Designing a nanobody against a DNA alkylation repair enzyme

The target is a DNA alkylation repair enzyme from Actinomycetes, or possibly one domain of it.

Target sequence: MTNSTQEIQQDLEDLSGHTILAVNEKHGDDHSVNLTKLRAVAKQLKKNHPLALELWATGDSNARLLALLIARTKEFSATELDTMLRESRTPKVRDWLVNYHVKNPRTLSSCAGTGSGRWTRM

Starting nanobody, numbered sequentially along the chain: QVQLAESGGGLVQPGGSLRLSCSASGGDFDFSLMGWYRQAPGKQRELVASILGRNLGITNYADSVKGRFTISRDNVEKRVYLEMNNLKPEDTAVYYCNANRGYDEYWGQGTQVTVSS

Modelled complex:
């Protein structure tokens, strides 16, 4: 494990908000970081598939949402995606996993990772 | 009780440099976001530079200062700095230190920067 994973988790904890968590809990989610701030972190980190896998492995929903923003869809194996789907416990994490990585690039079977570009600009 | 104190303001000629410092006291230095805002007479307070995350240190700058100003954070000394180079009369303003901890926001009292020939 690198210091980057631990440092990212600490920064995510610092960004966490009680009000955000309470709102998300009403929807069956447990992430506590504002998604706009999470996307800003992802933009600075850029795509980094090994780090995404490390963040996912923590089990924390903030880290998992961040992992899904910085992961490279083409670098997932089918086995990894299947495992991650089974590990998904909250609606937002599962929704992002499906929409960003399972559904669009793999179902289209083309080089046109066309959906992925517009997700990184939010 | 968190207190932010700015220093380093003053009068400088166009093209000159200043370094602002903001010290934080009265608690842990665990702010998720710190930054500098400025307010010129008759204008609204505007973001100058910010630094997000005590470890990642993700910087953001207003377009008007990009390439001239540098924000940095020192977690050991509990300070945030603004290095201001190639100063212009348009940079004349009161500069405020700002820090966020979760949803709590803290402000310093401000320090005057005047750029005049």
């Amino acid at each position: 494990m690198t210091n980057s994973t631990q440092e990212i988790q600490q920064d995510l904890e610092d960004l966490s908000g009680h009000t955000i968590l309470a709102v998300n809990e009403k929807h069956g989610d447990d992430h506590s970081v504002n998604l706009t701030k999470l996307r800003a972190v992802a933009k600075q980190l850029k795509k980094n598939h090994p780090l995404a896998l490390e963040l996912w492995a923590t089990g924390d929903s903030n880290a998992r949402l961040l992992a899904l923003l910085i992961a490279r869809t083409k670098e997932f194996s089918a086995t990894e995606l299947d495992t991650m789907l089974r590990e998904s416990r909250t609606p937002k994490v599962r929704d992002w996993l499906v929409n960003y990585h399972v559904k669009n690039p793999r179902t289209l079977s083309s080089c046109a990772g066309t959906g992925s570009g517009r997700w990184t600009r939010m | 009780q968190v207190q932010l104190a700015e220093s380093g303001g003053g009068l400088v000629q166009p093209g000159g440099s200043l370094r602002l410092s903001c010290s934080a006291s009265g608690g842990d230095f665990d702010f998720s976001l710190m930054g500098w805002y400025r307010q010129a007479p008759g204008k609204q307070r505007e973001l100058v530079a910010s630094i997000l995350g005590r470890n990642l240190g993700i910087t953001n700058y207003a377009d008007s200062v990009k390439g001239r100003f540098t924000i940095s954070r020192d977690n050991v000394e509990k300070r945030v700095y603004l290095e201001m180079n190639n100063l212009k009369p348009e940079d004349t303003a009161v500069y405020y230190c700002n820090a966020n901890r979760g949803y709590d926001e803290y402000w310093g009292q401000g320090t005057q920067v005047t750029v005049s020939s």

All structures and binding effects described here are computed predictions rather than measurements.

The first design changes G53→R in the binder's CDR2, and its affinity for the target is estimated to be lower than that of the starting sequence, our working design. The glycine only grazes target D11. Arginine could in principle pair with that aspartate, but the variant cannot be placed reliably on the target, which suggests that a long side chain fits poorly here.

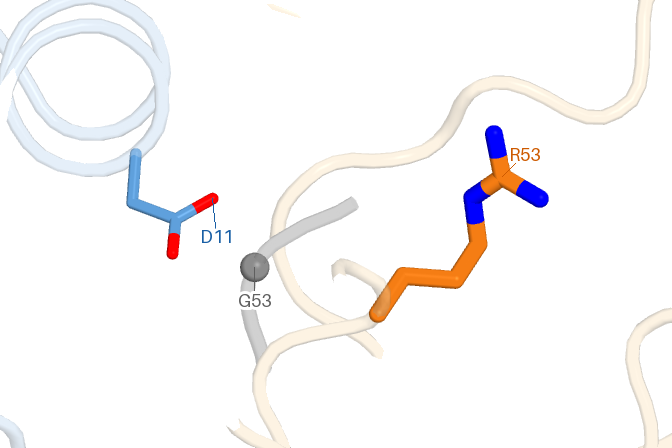
G53→R is shown near target D11, with the old side chain in gray, the new one in orange and target residues in blue. Throughout, dashed lines are the polar contacts of just the one model drawn; some don't hold up in repeat predictions, and the text doesn't count them.

Y103→F, in CDR3, may leave the binder about as potent as the working design. The tyrosine rests against target G17, T19 and I20, and phenylalanine keeps the ring without the hydroxyl. The variant's placement is uncertain, but the hydroxyl seems to contribute little. The working design keeps Y103.

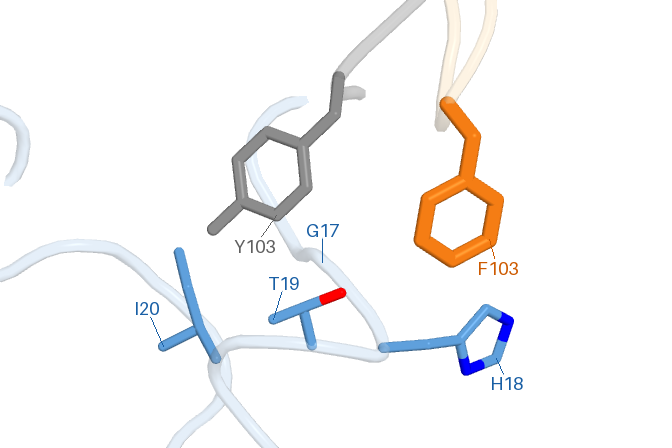
Y103→F is shown with target G17, H18, T19 and I20.

With N55→R in CDR2, the binder is predicted to underperform the working design. The asparagine lies against target E7 and D11, hydrogen bonding to the backbone of E7 and to Q10 and D11. No dependable pose emerges with arginine. Its charge suits these acidic neighbors, but it is probably too long to reproduce the close hydrogen bonds of a short amide.

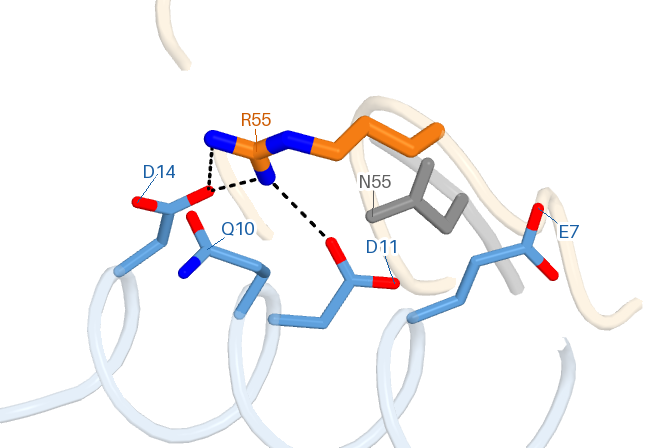
N55→R is shown with target E7, Q10, D11 and D14.

The affinity of the R54→S variant is estimated to be lower than that of the working design. This CDR2 arginine leans on target Q10, forms a salt bridge with D14 and hydrogen bonds to D11 through its own backbone. Serine has neither the charge nor the reach for that salt bridge, a likely reason for the loss, though its binding geometry is unresolved.

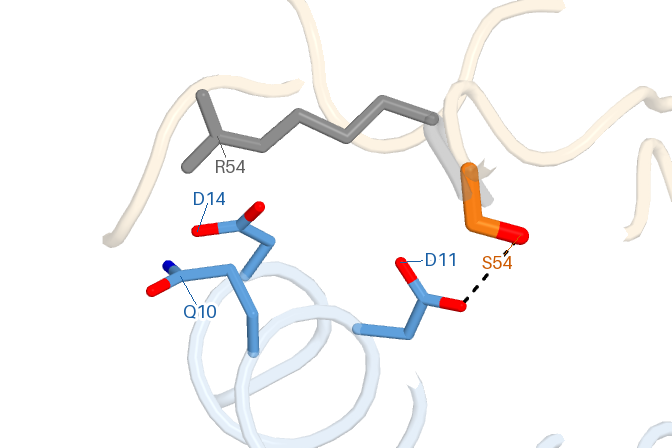
R54→S is shown with target Q10, D11 and D14.

R54→K may also make the binder less potent than the working design, and it too yields no trustworthy pose. Lysine keeps the positive charge, so charge alone seems insufficient. Arginine's longer side chain and flat guanidinium group may be better suited to lying along target Q10 while reaching D14.

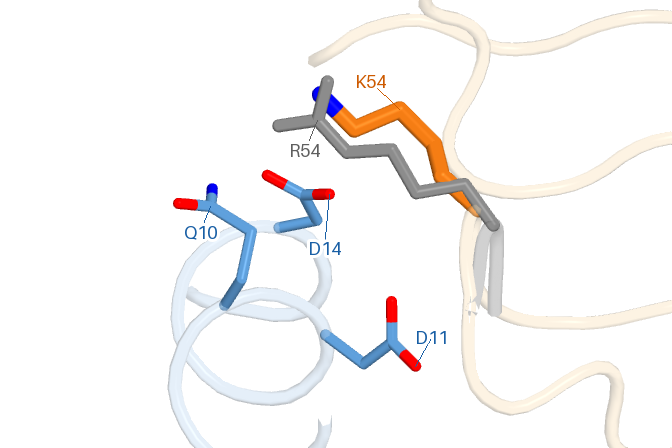
R54→K is shown with target Q10, D11 and D14.

With Y103→W in place, the binder is predicted to match the working design. Tryptophan keeps the contacts with target G17, T19 and I20 and extends to H18. The extra surface brings no evident gain, so ring size appears to matter little here, and the change is not carried forward.

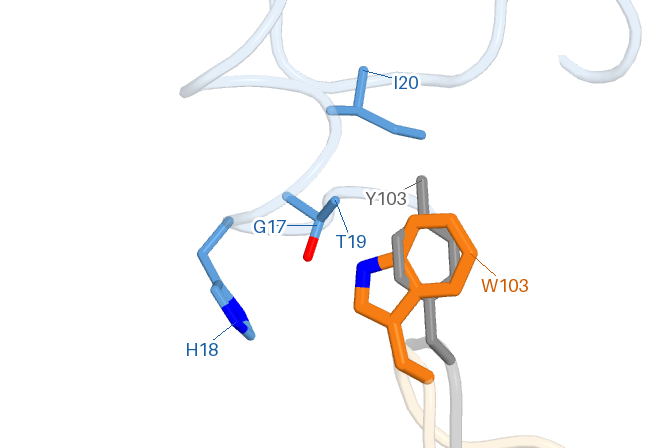
Y103→W is shown with target G17, H18, T19 and I20.

For L56→H, in CDR2, the estimated affinity falls below that of the working design. The leucine sits against target I8, D11 and V41, and its backbone hydrogen bonds to D11. The histidine variant has no well-defined position on the target. A rigid, polar ring is plausibly a poorer partner than leucine for the aliphatic I8 and V41.

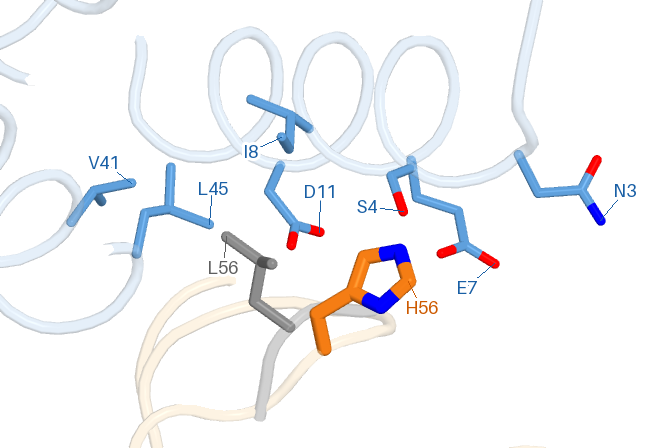
L56→H is shown on the earlier design's pose, with nearby target residues including E7, I8, D11 and V41.

G53→Y may weaken binding relative to the working design. An aromatic ring replaces the glycine that brushes target D11, and the modelled complex becomes uncertain. Tyrosine and arginine differ in chemistry but are both large, which points to crowding as a shared problem.

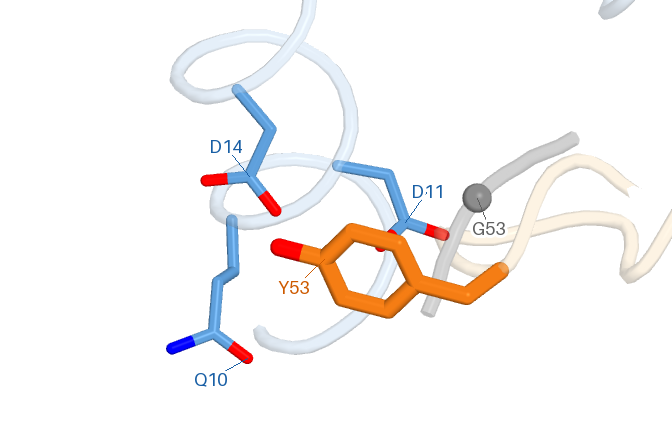
G53→Y is shown on the earlier design's pose, with target Q10, D11 and D14.

With S32→K in CDR1, the binder is expected to bind less well than the working design. The serine nestles against target D14 and L15. Lysine might seem a natural partner for D14, but the variant finds no convincing placement. Perhaps this spot lies too close to the target to hold so long a side chain. None of the changes so far is kept.

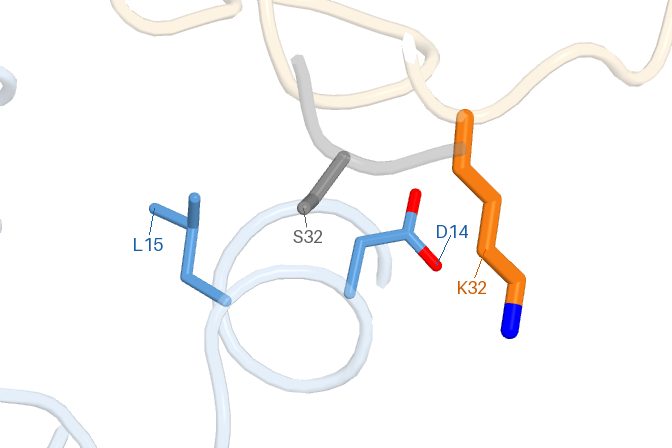
S32→K is shown with target D14 and L15.

The Y103→D variant's affinity is estimated to be far higher than that of the working design. Where tyrosine simply rested on target G17, T19 and I20, aspartate touches G17, H18 and T19, hydrogen bonds to the backbone of H18 and T19, and also bonds to the T19 side chain.

These target residues lie where a loop leads into a helix. The first turn of a helix has backbone NH groups without partners in the helix, and a partial positive charge. A short carboxylate suits both features, so the aspartate probably caps the helix in a way the aromatic rings cannot. The D103 variant becomes the working design.

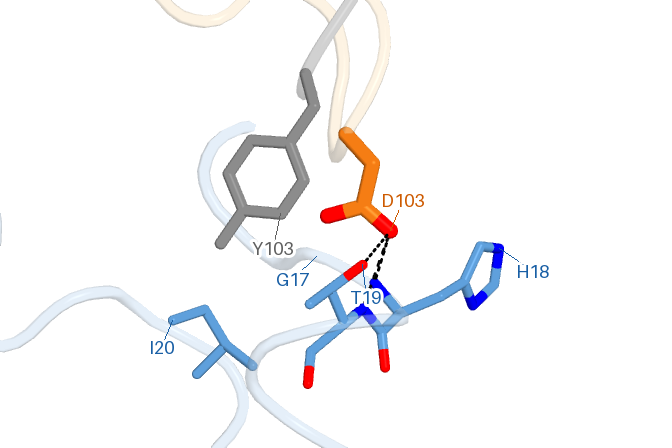
Y103→D is shown with target G17, H18, T19 and I20.

G53→R, now combined with D103, may render the binder far less potent than the working design. The glycine's slight contact with target D11 again gives way to an unreliable pose. The new hydrogen bonds from CDR3 do not seem to compensate for bulk at this point in CDR2.

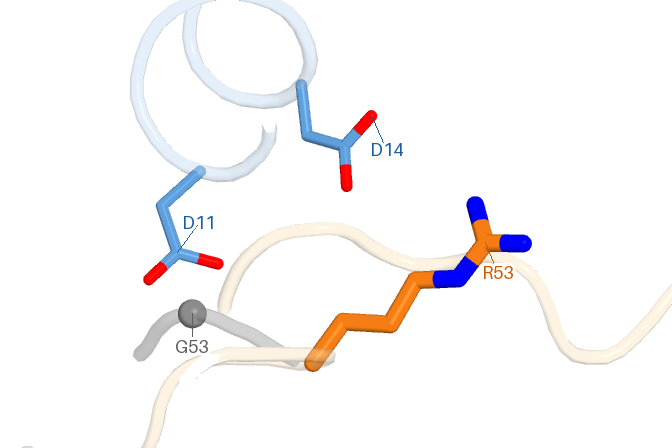
G53→R is shown with target D11 and D14.

With R54→K added to the working design, the binder is predicted to fall far behind it. Arginine still supplies the contact with target Q10 and the salt bridge to D14, whereas the lysine variant cannot be positioned with confidence. An apparently conservative swap thus costs predicted affinity with either tyrosine or aspartate at binder position 103.

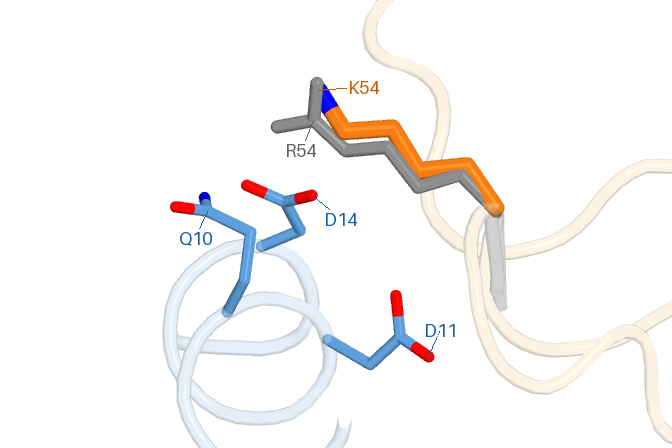
R54→K is shown with target Q10, D11 and D14.

The affinity of the D103→N variant is estimated to be far below that of the working design. The aspartate's hydrogen bonds to target H18 and T19 disappear, and asparagine holds no lasting contact with the target. The two side chains have nearly the same shape, so the comparison points to the negative charge and the paired acceptor oxygens of the carboxylate.

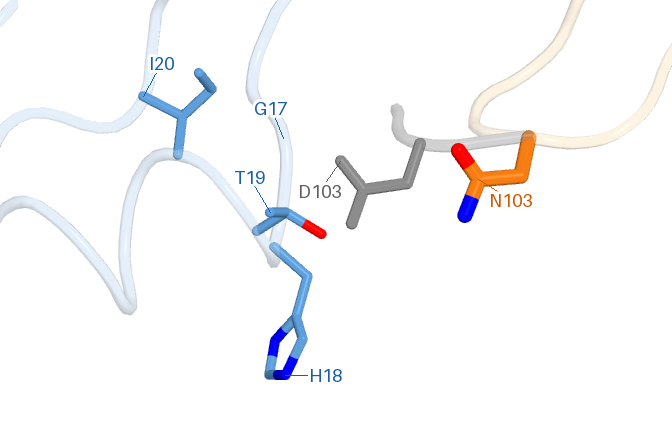
D103→N is shown with target G17, H18, T19 and I20.

R54→Y may make the binder much less potent than the working design. Tyrosine is large and can donate a hydrogen bond, but it cannot replace the salt bridge to target D14. Its pose is in doubt, so we can only infer that bulk beside Q10 is no substitute for arginine.

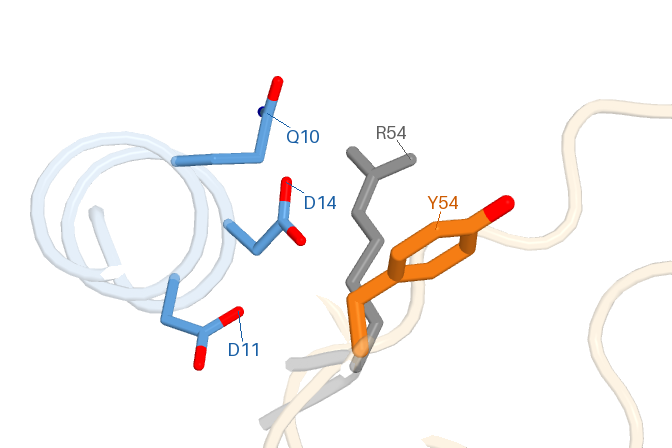
R54→Y is shown on the earlier design's pose, with target Q10, D11 and D14.

With R54→N in place, the binder is expected to underperform the working design by a wide margin, again without a settled pose. Asparagine is polar, but short and neutral, and is unlikely to span target Q10 and D14. Taken with serine, lysine and tyrosine, it suggests that this position needs arginine's charge and shape together.

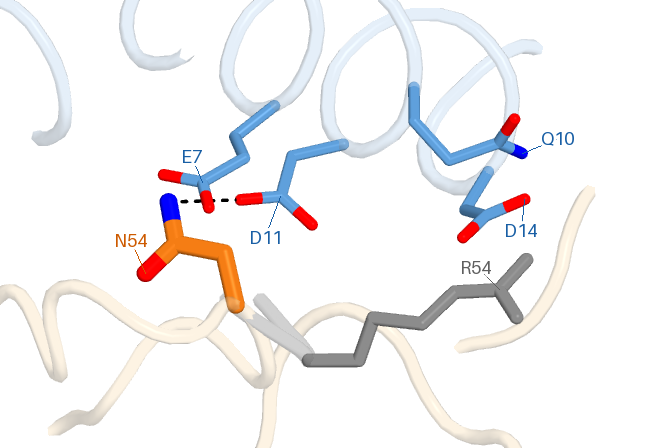
R54→N is shown with target E7, Q10, D11 and D14.

The D103→S variant has a lower estimated affinity than the working design. Serine makes no persistent contact with the target, whereas aspartate engages G17, H18 and T19. A small polar group seems insufficient, which fits a need for the carboxylate. The contacts do not explain why the predicted loss is smaller than with asparagine. The working design still differs from the start only by Y103→D.

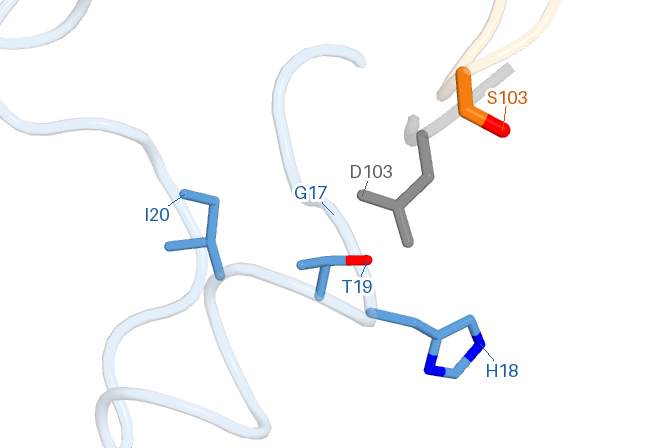
D103→S is shown with target G17, H18, T19 and I20.

G53→S may render the binder more potent than the working design. The serine itself only skims target E7 and D11, much as glycine skimmed D11, but the binder shifts on the target. Binder S32 now lies against D11 and hydrogen bonds to both D11 and D14. In exchange, binder S32 and L52 lose contact with target L15, and the backbone of binder R54 loses its hydrogen bond to D11.

The benefit therefore looks indirect. Serine seems small enough to fit where arginine and tyrosine do not, and it may favor a loop shape that brings S32 into hydrogen bonding range of the target's aspartates. The change is kept, so the working design carries S53 and D103.

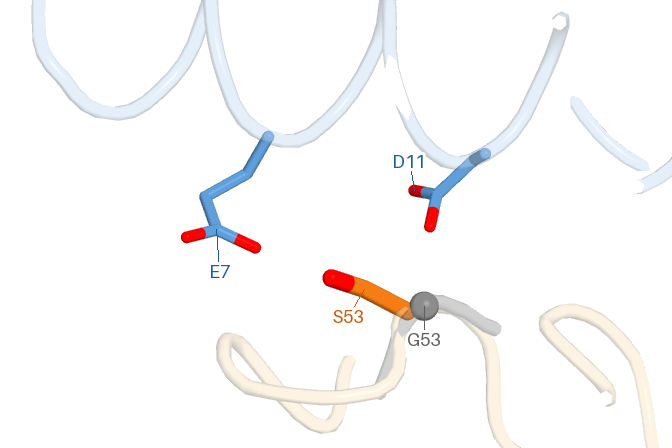
G53→S is shown with target E7 and D11, with the old binder laid onto the new pose.

With I51→L, in CDR2, the binder is predicted to bind far less well than the working design. The isoleucine has only marginal contact with target Q44, and the leucine variant has no reliable pose. So slight a contact does not explain the loss. Moving the branch point of the side chain may disturb the packing that supports CDR2, and I51 is retained.

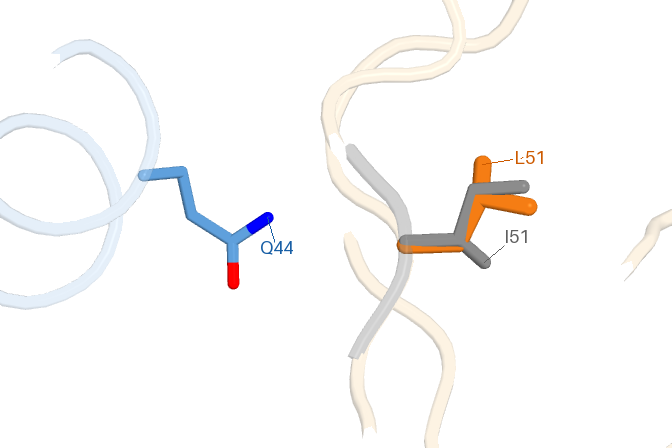
I51→L is shown on the earlier design's pose, with target Q44.

The best design overall combines G53→S and Y103→D. It is predicted to bind far better than the starting nanobody, although confidence in its modelled interface is only moderate.

Final sequence: QVQLAESGGGLVQPGGSLRLSCSASGGDFDFSLMGWYRQAPGKQRELVASILSRNLGITNYADSVKGRFTISRDNVEKRVYLEMNNLKPEDTAVYYCNANRGDDEYWGQGTQVTVSS

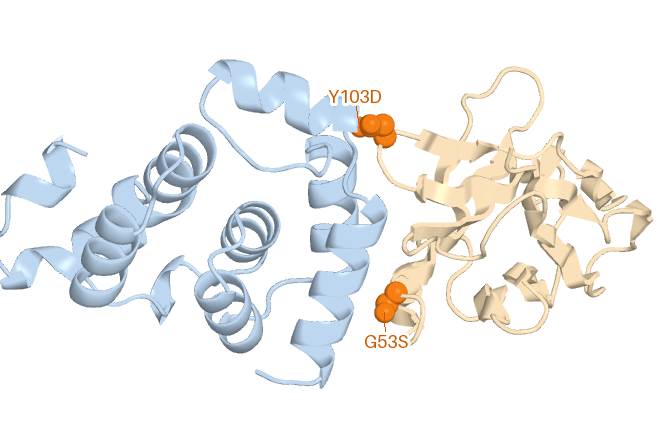
The whole final complex is shown with the target in pale blue, the binder in pale orange and the side chains changed by G53→S and Y103→D as orange spheres.

The predictions favor a binder that meets this target with well-placed polar groups. The largest gain comes from aspartate at binder position 103, which in the final model hydrogen bonds to the backbone of target H18, T19 and I20 and to the T19 side chain. Aromatic rings, asparagine and serine are all predicted to serve less well there.

Along the target's acidic helix face, the predictions favor arginine at binder position 54 for the salt bridge to D14, serine at 32 for hydrogen bonds to D11 and D14, and a small residue, preferably serine, at 53. Binder N55 and L56 both end up against target E7, with N55 hydrogen bonding to it. Each is preferred to the one alternative tried, though those comparisons precede the shift in pose.

The neighboring target helix supplies the rest of the modelled interface. Binder L52 contacts target V41, Q44 and L45 as well as D11. Binder L33, S50 and I58 gather around target Q44, while N100 and the backbones of G102 and D104 meet target K37, with G102 also bonding to the backbone of D14. These binder positions are not varied, so their preferences remain open.

The predictions argue against large side chains at binder position 53, histidine at 56, leucine in place of I51, and any of the tested replacements for R54. They also discourage adding positive charge merely because the target surface is acidic: lysine at 32 and arginine at 53 or 55 all lower the predicted affinity. Charge appears to help where the side chain's length and shape also fit its partner.